Nanobody variants against a DUF2922 domain-containing protein

The target is a DUF2922 domain-containing protein from Ligilactobacillus salivarius, possibly a single domain of it: MADKKITKVAVLTFKSDISKNGKATVRIPDVRDNLQAQEVKEVMSEIVAKNFFGGNIEPTGLVGAKVVQTDTQVLEITAE

The starting nanobody, numbered sequentially along the chain: EVQLVESGGGLVQAGGSLRLSCVASGIIPSSGLLAWYRQPPGNERDWVATIILGALLYADSVKGRFTVSRDNAKNTLYLQMNSLEPEDTATYYCWDHSRKIWGQGTLVTVSS

Predicted complex (target, then binder):
């Protein structure tokens, strides 16, 4: 019954020739627990190779990745 | 040679449901960059749904009605389509991003 709400967002940063700072970021919400760096790198390499998400990002290389975790515990407050 | 085969399309009334399958005949990369697209008559192919890093991503037009899933043991990507609307009428395609291959497509027609 200790049901925390835990959410994870993968934040993938690429080199991009069309961005002002030469970098572009893709955010993927609700990613799996226990992501391994190698599997994330493989996905990033696929995105770089073929502009998988299309649109306004033209990735040309990898910069980095992080997972942002948010722990939320809802407190039950009874109104009177 | 790797092939993608979609199935499950057909004629259905508005409000109905269909489940599409995409079976890969070869080895699928461990990254699993498979996606569903659809092409409405006379229009371009539009992205519908993807599984990436365990996350389920959907186009806004289908959120809450469609569910994508994957069975890695069967090399199969599924698309459960509920609450279908006439605007969902399209040929639905499976896409393997790694190999840049499309399946043959399966036609979904939603009548009012």
């Amino acid at each position: 019954m200790a049901d925390k709400k835990i959410t994870k967002v993968a934040v993938l940063t690429f080199k991009s020739d069309i961005s002002k700072n030469g970098k572009a970021t893709v955010r993927i919400p609700d990613v799996r627990d226990n992501l391994q760096a190698q599997e994330v790198k493989e996905v990033m390499s696929e995105i770089v190779a073929k502009n998988f998400f299309g649109g306004n990002i033209e990735p040309t290389g990898l910069v980095g990745a992080k997972v942002v975790q948010t722990d939320t515990q809802v407190l039950e407050i009874t109104a009177e | 040679e790797v092939q993608l085969v979609e199935s499950g399309g057909g004629l259905v009334q508005a409000g109905g449901s269909l489940r599409l399958s995409c079976v890969a005949s070869g080895i699928i990369p461990s990254s699993g960059l498979l996606a569903w697209y659809r092409q409405p008559p006379g229009n371009e192919r539009d992205w519908v749904a993807t599984i990436i890093l365990g996350a389920l991503l959907y186009a806004d037009s289908v959120k809450g009605r469609f569910t994508v899933s994957r069975d890695n043991a069967k090399n199969t990507l599924y698309l459960q389509m509920n609450s279908l609307e006439p605007e969902d009428t399209a040929t639905y395609y499976c896409w393997d991003h790694s190999r840049k291959i499309w399946g043959q497509g399966t036609l979904v027609t939603v009548s009012s």

Every structure and outcome here is computed, and none has been confirmed by experiment.

Variant 1 changes the binder's CDR2: L to Y at position 53, A to M at 55 and L to M at 57. The predicted binding call is a large loss. In the starting design, L53 sits among target V31, L35, V40 and V43, A55 meets target V31, and L57 lies against target I28, P29 and F53. The variant cannot be placed reliably, perhaps because the larger side chains crowd this nonpolar surface. The starting design remains the current lead.

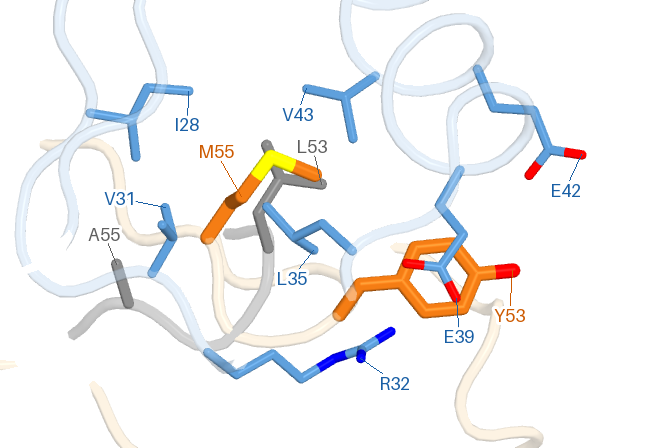
L to Y at 53 and A to M at 55 near target V31, L35 and V43, with old side chains gray, new ones orange and target residues blue. In every panel, a dashed line is a polar contact in that particular model; the description keeps to bonds found in a majority of the models.

Variant 2 changes A to Y at position 35, A to F at 55 and H to A at 97. Carrying these, the nanobody is predicted to bind far more weakly than the current lead. Binder H97 had rested against target E46, K50 and F52, hydrogen bonding to the E46 backbone. No dependable complex emerges, so removing that side chain and adding bulky rings both remain possible causes.

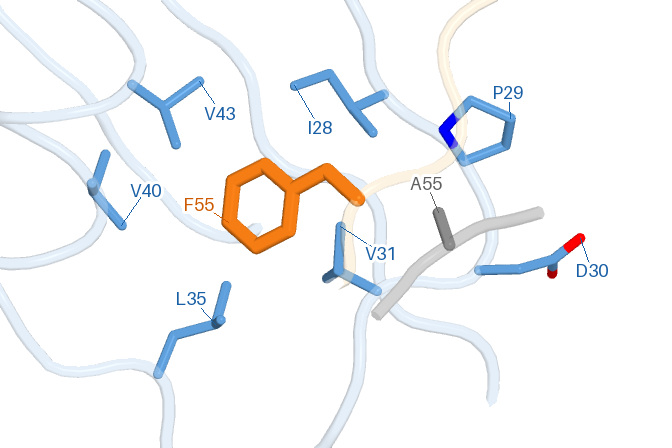
A to F at 55, with target I28, P29, D30 and V31.

Variant 3 changes L to F at position 53, A to G at 55 and H to N at 97. Its modelled grip is tighter than before, and it becomes the current lead. Binder F53 keeps leucine's contacts, including a backbone hydrogen bond with target R32, and also reaches target L12 and I28. G55 only skims the target, while N97 stays against target E46 and F52. Binder W47 and W95 pick up target F53 and F52, respectively. Broader nonpolar contact may explain the gain, though no substitution is isolated.

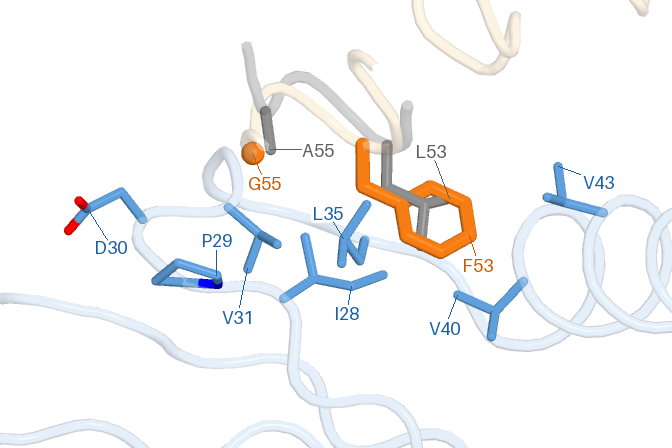
L to F at 53 and A to G at 55, with target I28, V31, L35 and V43.

Variant 4 changes S to L at position 31, L to A at 33, L to T at 57 and K to D at 100. The computed binding call is a loss. Binder L31 gains target E39 and A33 still meets target F52, but the shorter T57 loses target I28. D100 gives up lysine's salt bridge to target E46 and its contact with target K50. Either of these last two substitutions could be responsible.

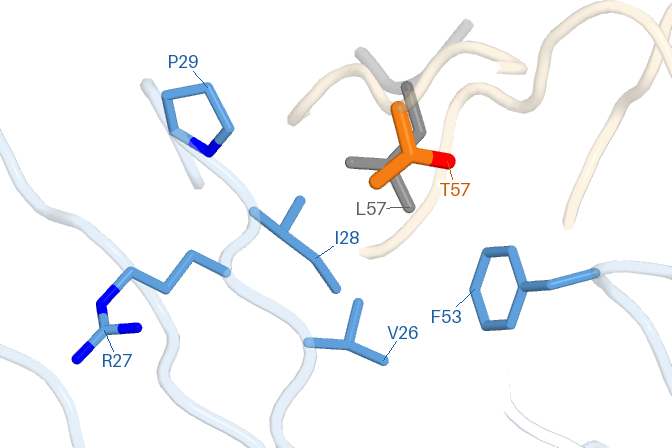
L to T at 57, with target V26, I28 and F53.

Variant 5 changes S to R at position 30, T to E at 50 and G to E at 55. With these, the binder is expected to be far weaker than the current lead, and its placement is unresolved. Binder T50 had touched target F52, and G55 lay along target residues 28 to 31. Burying carboxylates against these largely nonpolar surfaces is plausibly costly.

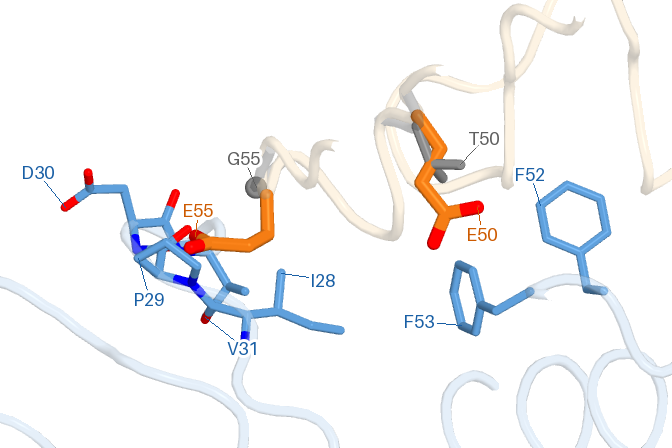
G to E at 55 and T to E at 50, laid onto the earlier pose beside target I28, D30, F52 and F53.

Variant 6 changes S to F at position 30, A to M at 35 and N to A at 97. Its predicted grip is about the same as before, so the current lead stays. Binder F30 makes no lasting contact, M35 reaches target F52, and A97 withdraws from that ring. Binder Y37 also loses its hydrogen bond to the target F52 backbone. Gains and losses may cancel.

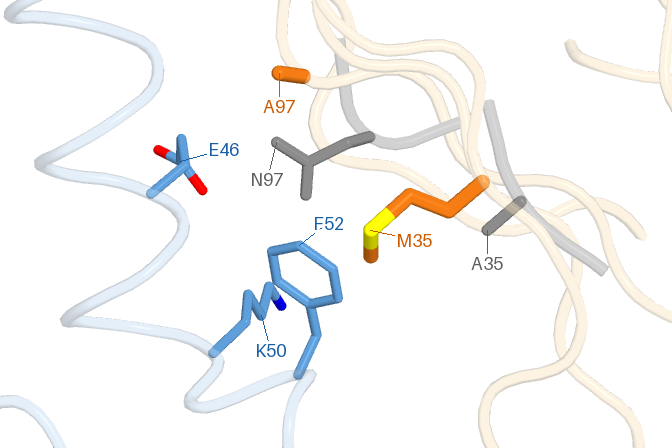
N to A at 97 and A to M at 35, with target E46, K50 and F52.

Variant 7 changes S to L at position 31, L to S at 33, S to K at 98 and K to D at 100. The predicted binding call is a gain, making this the current lead. The new side chains explain little: S33 lets go of target F52, D100 loses the salt bridge, and K98 only grazes target K50. Elsewhere, binder L57 gains target V26. Variant 4 shared L31 and D100, so the difference lies in keeping L57, adding K98 or having serine rather than alanine at 33.

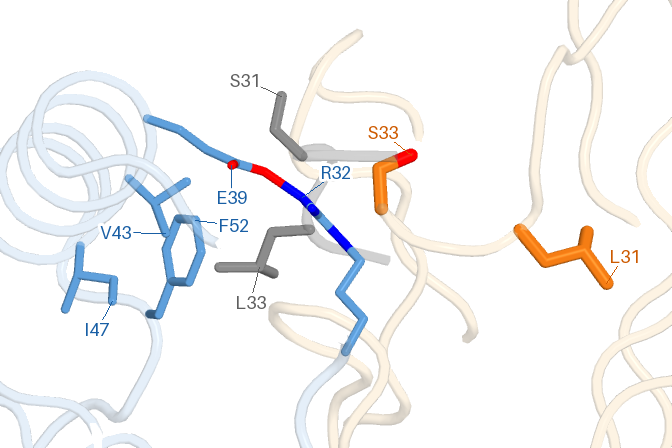
L to S at 33 and S to L at 31, with target R32, E39, V43 and F52.

Variant 8 changes T to M at position 50, F to N at 53, G to L at 55 and N to V at 97. The resulting binder is predicted to be much weaker than the current lead and has no reliable placement. Binder F53 had filled the hydrophobic patch around target V31, L35 and V43, which a small polar asparagine probably suits poorly.

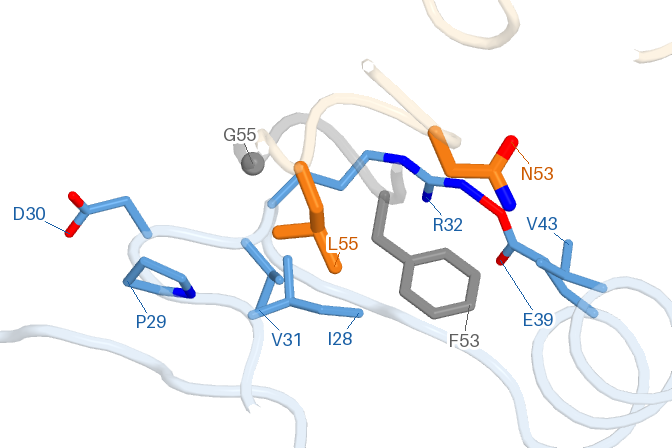
F to N at 53 and G to L at 55, laid onto the earlier pose beside target I28, V31 and V43.

Variant 9 changes T to F at position 50, F to Y at 53, G to L at 55 and L to R at 56. Its computed grip is far looser than before, with no trustworthy arrangement of the complex. Binder positions 50, 55 and 56 had only brushed the target. They may lack room for more bulk, and tyrosine may bring an unpaired hydroxyl into the hydrophobic patch.

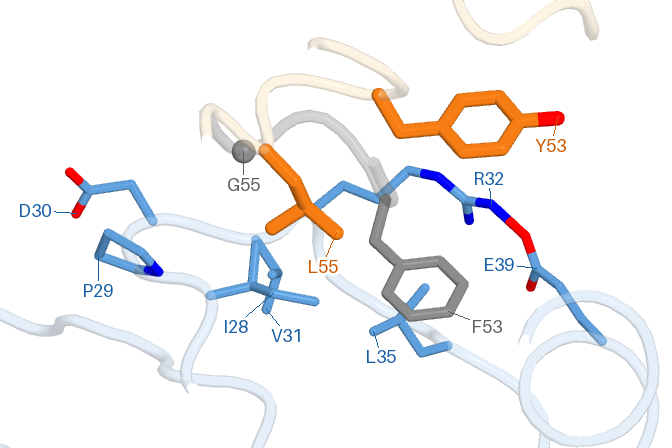
F to Y at 53 and G to L at 55, laid onto the earlier pose beside target P29, V31 and L35.

Variant 10 changes I to V at position 52, F to Q at 53 and L to M at 56. The modelled binding call is a large loss. Binder I52 had pressed against target I28 and V43, alongside the ring at 53. The new contacts cannot be resolved, but shortening one side chain and making its neighbour polar probably leaves this patch poorly covered.

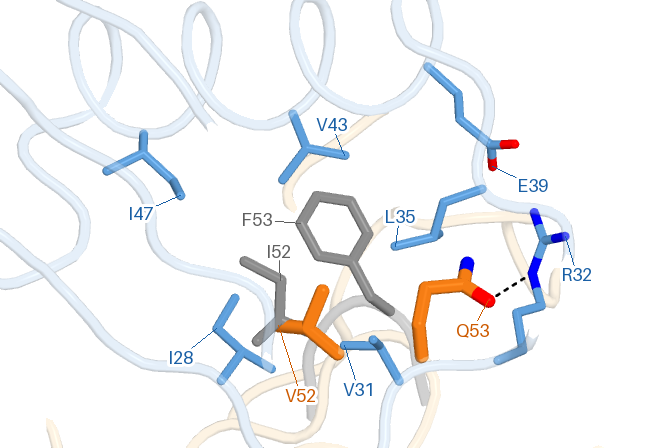
F to Q at 53 and I to V at 52, with target I28, V31, L35 and V43.

Variant 11 changes L to M at position 34, T to S at 50 and L to T at 56. Carrying these, the nanobody is predicted to bind more strongly, and it becomes the current lead. All three positions have little or no target contact before or after, so the effect may be indirect. Binder I52 trades target V43 for target F53, and N97 adds a hydrogen bond to target K50.

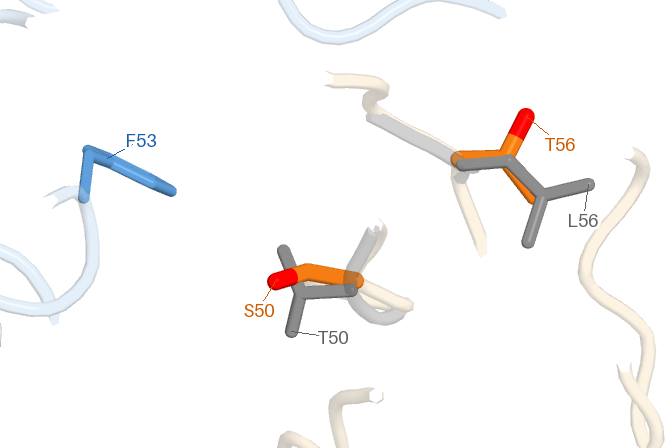
L to T at 56 and T to S at 50, with target F53.

Variant 12 changes S to I at position 33 and L to S at 57. Its predicted grip is much looser than before. Binder I33 settles against target V43 and F52, but S57 loses target V26 and scarcely reaches target F53. Binder N97 also loses target F52 and a hydrogen bond to target K50. Together with variant 4, this suggests that position 57 needs leucine's nonpolar reach.

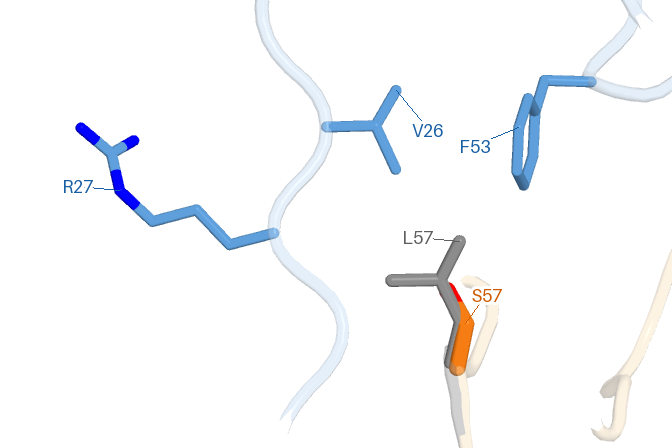
L to S at 57, with target V26, R27 and F53.

Variant 13 changes G to S at position 32 and F to L at 53. The computed binding call is a gain, and this becomes the current lead. Binder S32 has no lasting target contact. The restored L53 gives up target L12, I28 and V40 but keeps target V31, L35, V43 and the backbone bond to R32. Meanwhile, binder S33 meets target F52 and K98 forms a salt bridge with target E46, so the binder may sit better overall.

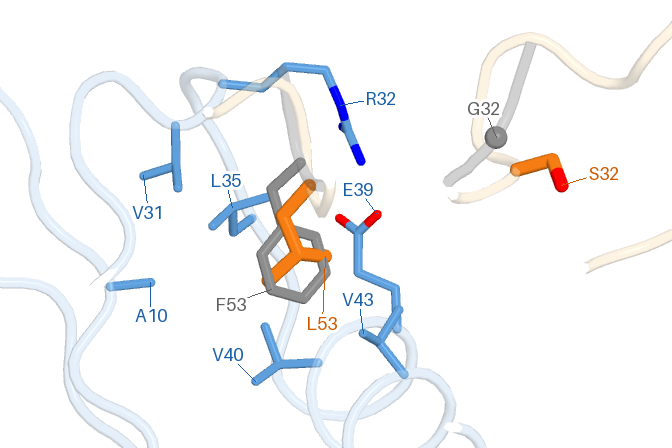
F to L at 53 and G to S at 32, with target V31, R32, L35 and V43.

Variant 14 changes I to L at position 52 and D to R at 100. With this pair, the binder is expected to be far weaker than the current lead. Binder L52 keeps target I28 but leaves target F52 and F53 for V43, while R100 finds no steady partner. Binder S33, Y37 and W95 also lose contacts with target F52. Isoleucine's branching may help seat the binder against the aromatic pair.

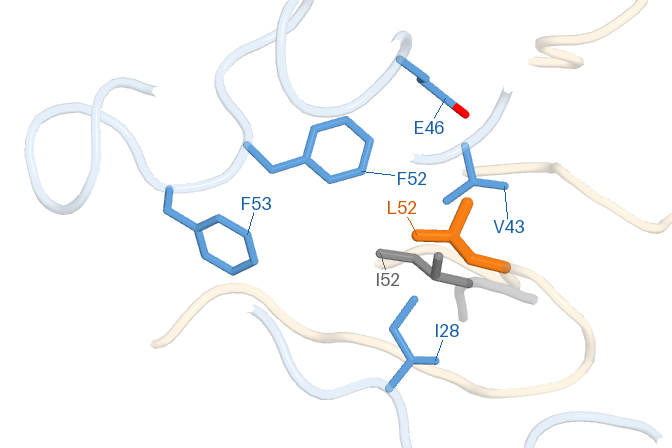
I to L at 52, with target I28, V43, F52 and F53.

Variant 15 changes I to W at position 52, G to D at 54 and D to W at 100. Its modelled grip is far looser than before, and its position on the target is uncertain. Tryptophan may not fit where I52 sat between target I28, F52 and F53. Aspartate at 54 could also strain the loop or repel nearby target D30.

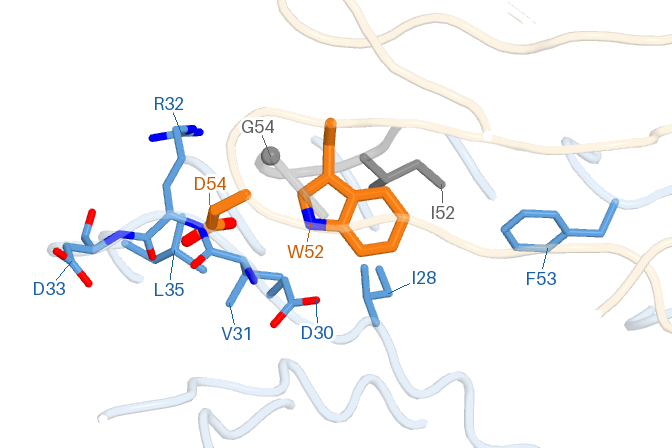
I to W at 52 and G to D at 54, laid onto the earlier pose beside target I28, D30, R32 and F53.

Variant 16 changes S to H at position 33 and N to P at 97. The predicted binding call is a large loss. Proline, which has neither a polar side chain nor a backbone NH, keeps target F52 but loses asparagine's hydrogen bonds to target E46 and K50. Binder H33 now touches target E46, and the K98 salt bridge disappears. Disruption of this polar network is a likely cause.

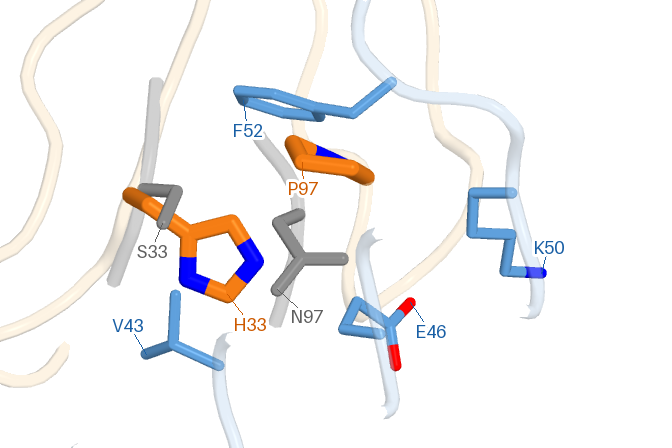
N to P at 97 and S to H at 33, with target E46, K50 and F52.

Variant 17 changes L to F at position 53 and N to L at 97. Carrying both, the binder is predicted to be weaker than the current lead. Binder F53 regains target L12, I28 and V40. L97 keeps the backbone bond to target K50 but cannot make asparagine's side-chain hydrogen bonds, and the K98 salt bridge is again lost. The extra nonpolar contact apparently does not compensate.

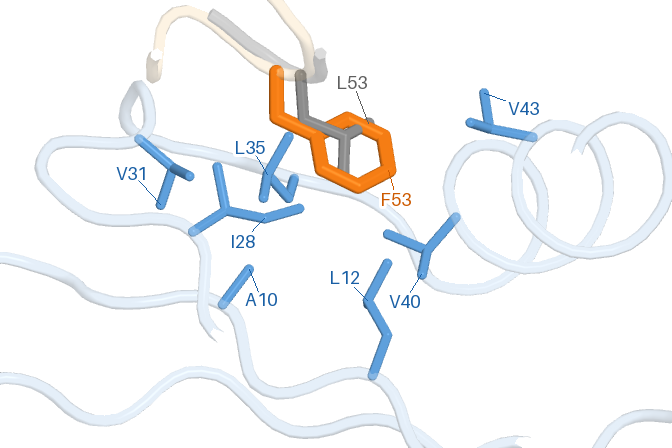
L to F at 53, with target L12, I28, V31, L35, V40 and V43.

The best design overall is variant 13, which builds on variants 3, 7 and 11. Its interface is modelled with confidence, and it is predicted to bind far better than the starting nanobody: EVQLVESGGGLVQAGGSLRLSCVASGIIPSLSSMAWYRQPPGNERDWVASIILGGTLYADSVKGRFTVSRDNAKNTLYLQMNSLEPEDTATYYCWDNKRDIWGQGTLVTVSS

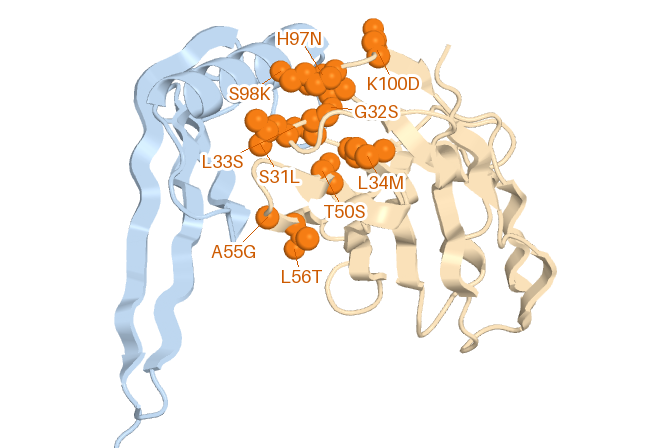
The whole final complex, with the target pale blue, the binder pale orange and side chains that differ from the start as orange spheres.

The predictions favor a binder whose CDR2 offers closely fitting hydrophobic side chains. Isoleucine at 52 meets target I28, F52 and F53, and leucine at 57 covers target V26 and F53. Leucine at 53 fills the patch of target V31, L35 and V43 while its backbone bonds to target R32, and phenylalanine is also accommodated there. Binder S33, Y37, W47 and W95 complete the surroundings of the target's aromatic pair. At the charged edge, the predictions favor polar partners in CDR3: N97 hydrogen bonding to target E46 and K50, and K98 pairing with target E46.

They also favor small residues at binder positions 50 and 55, such as serine and glycine. The changes to avoid are polar groups at 53, short polar residues at 57, a different shape at 52, bulk or charge at 50 and 55, and proline at 97. Every variant combines substitutions, so each of these preferences is an inference.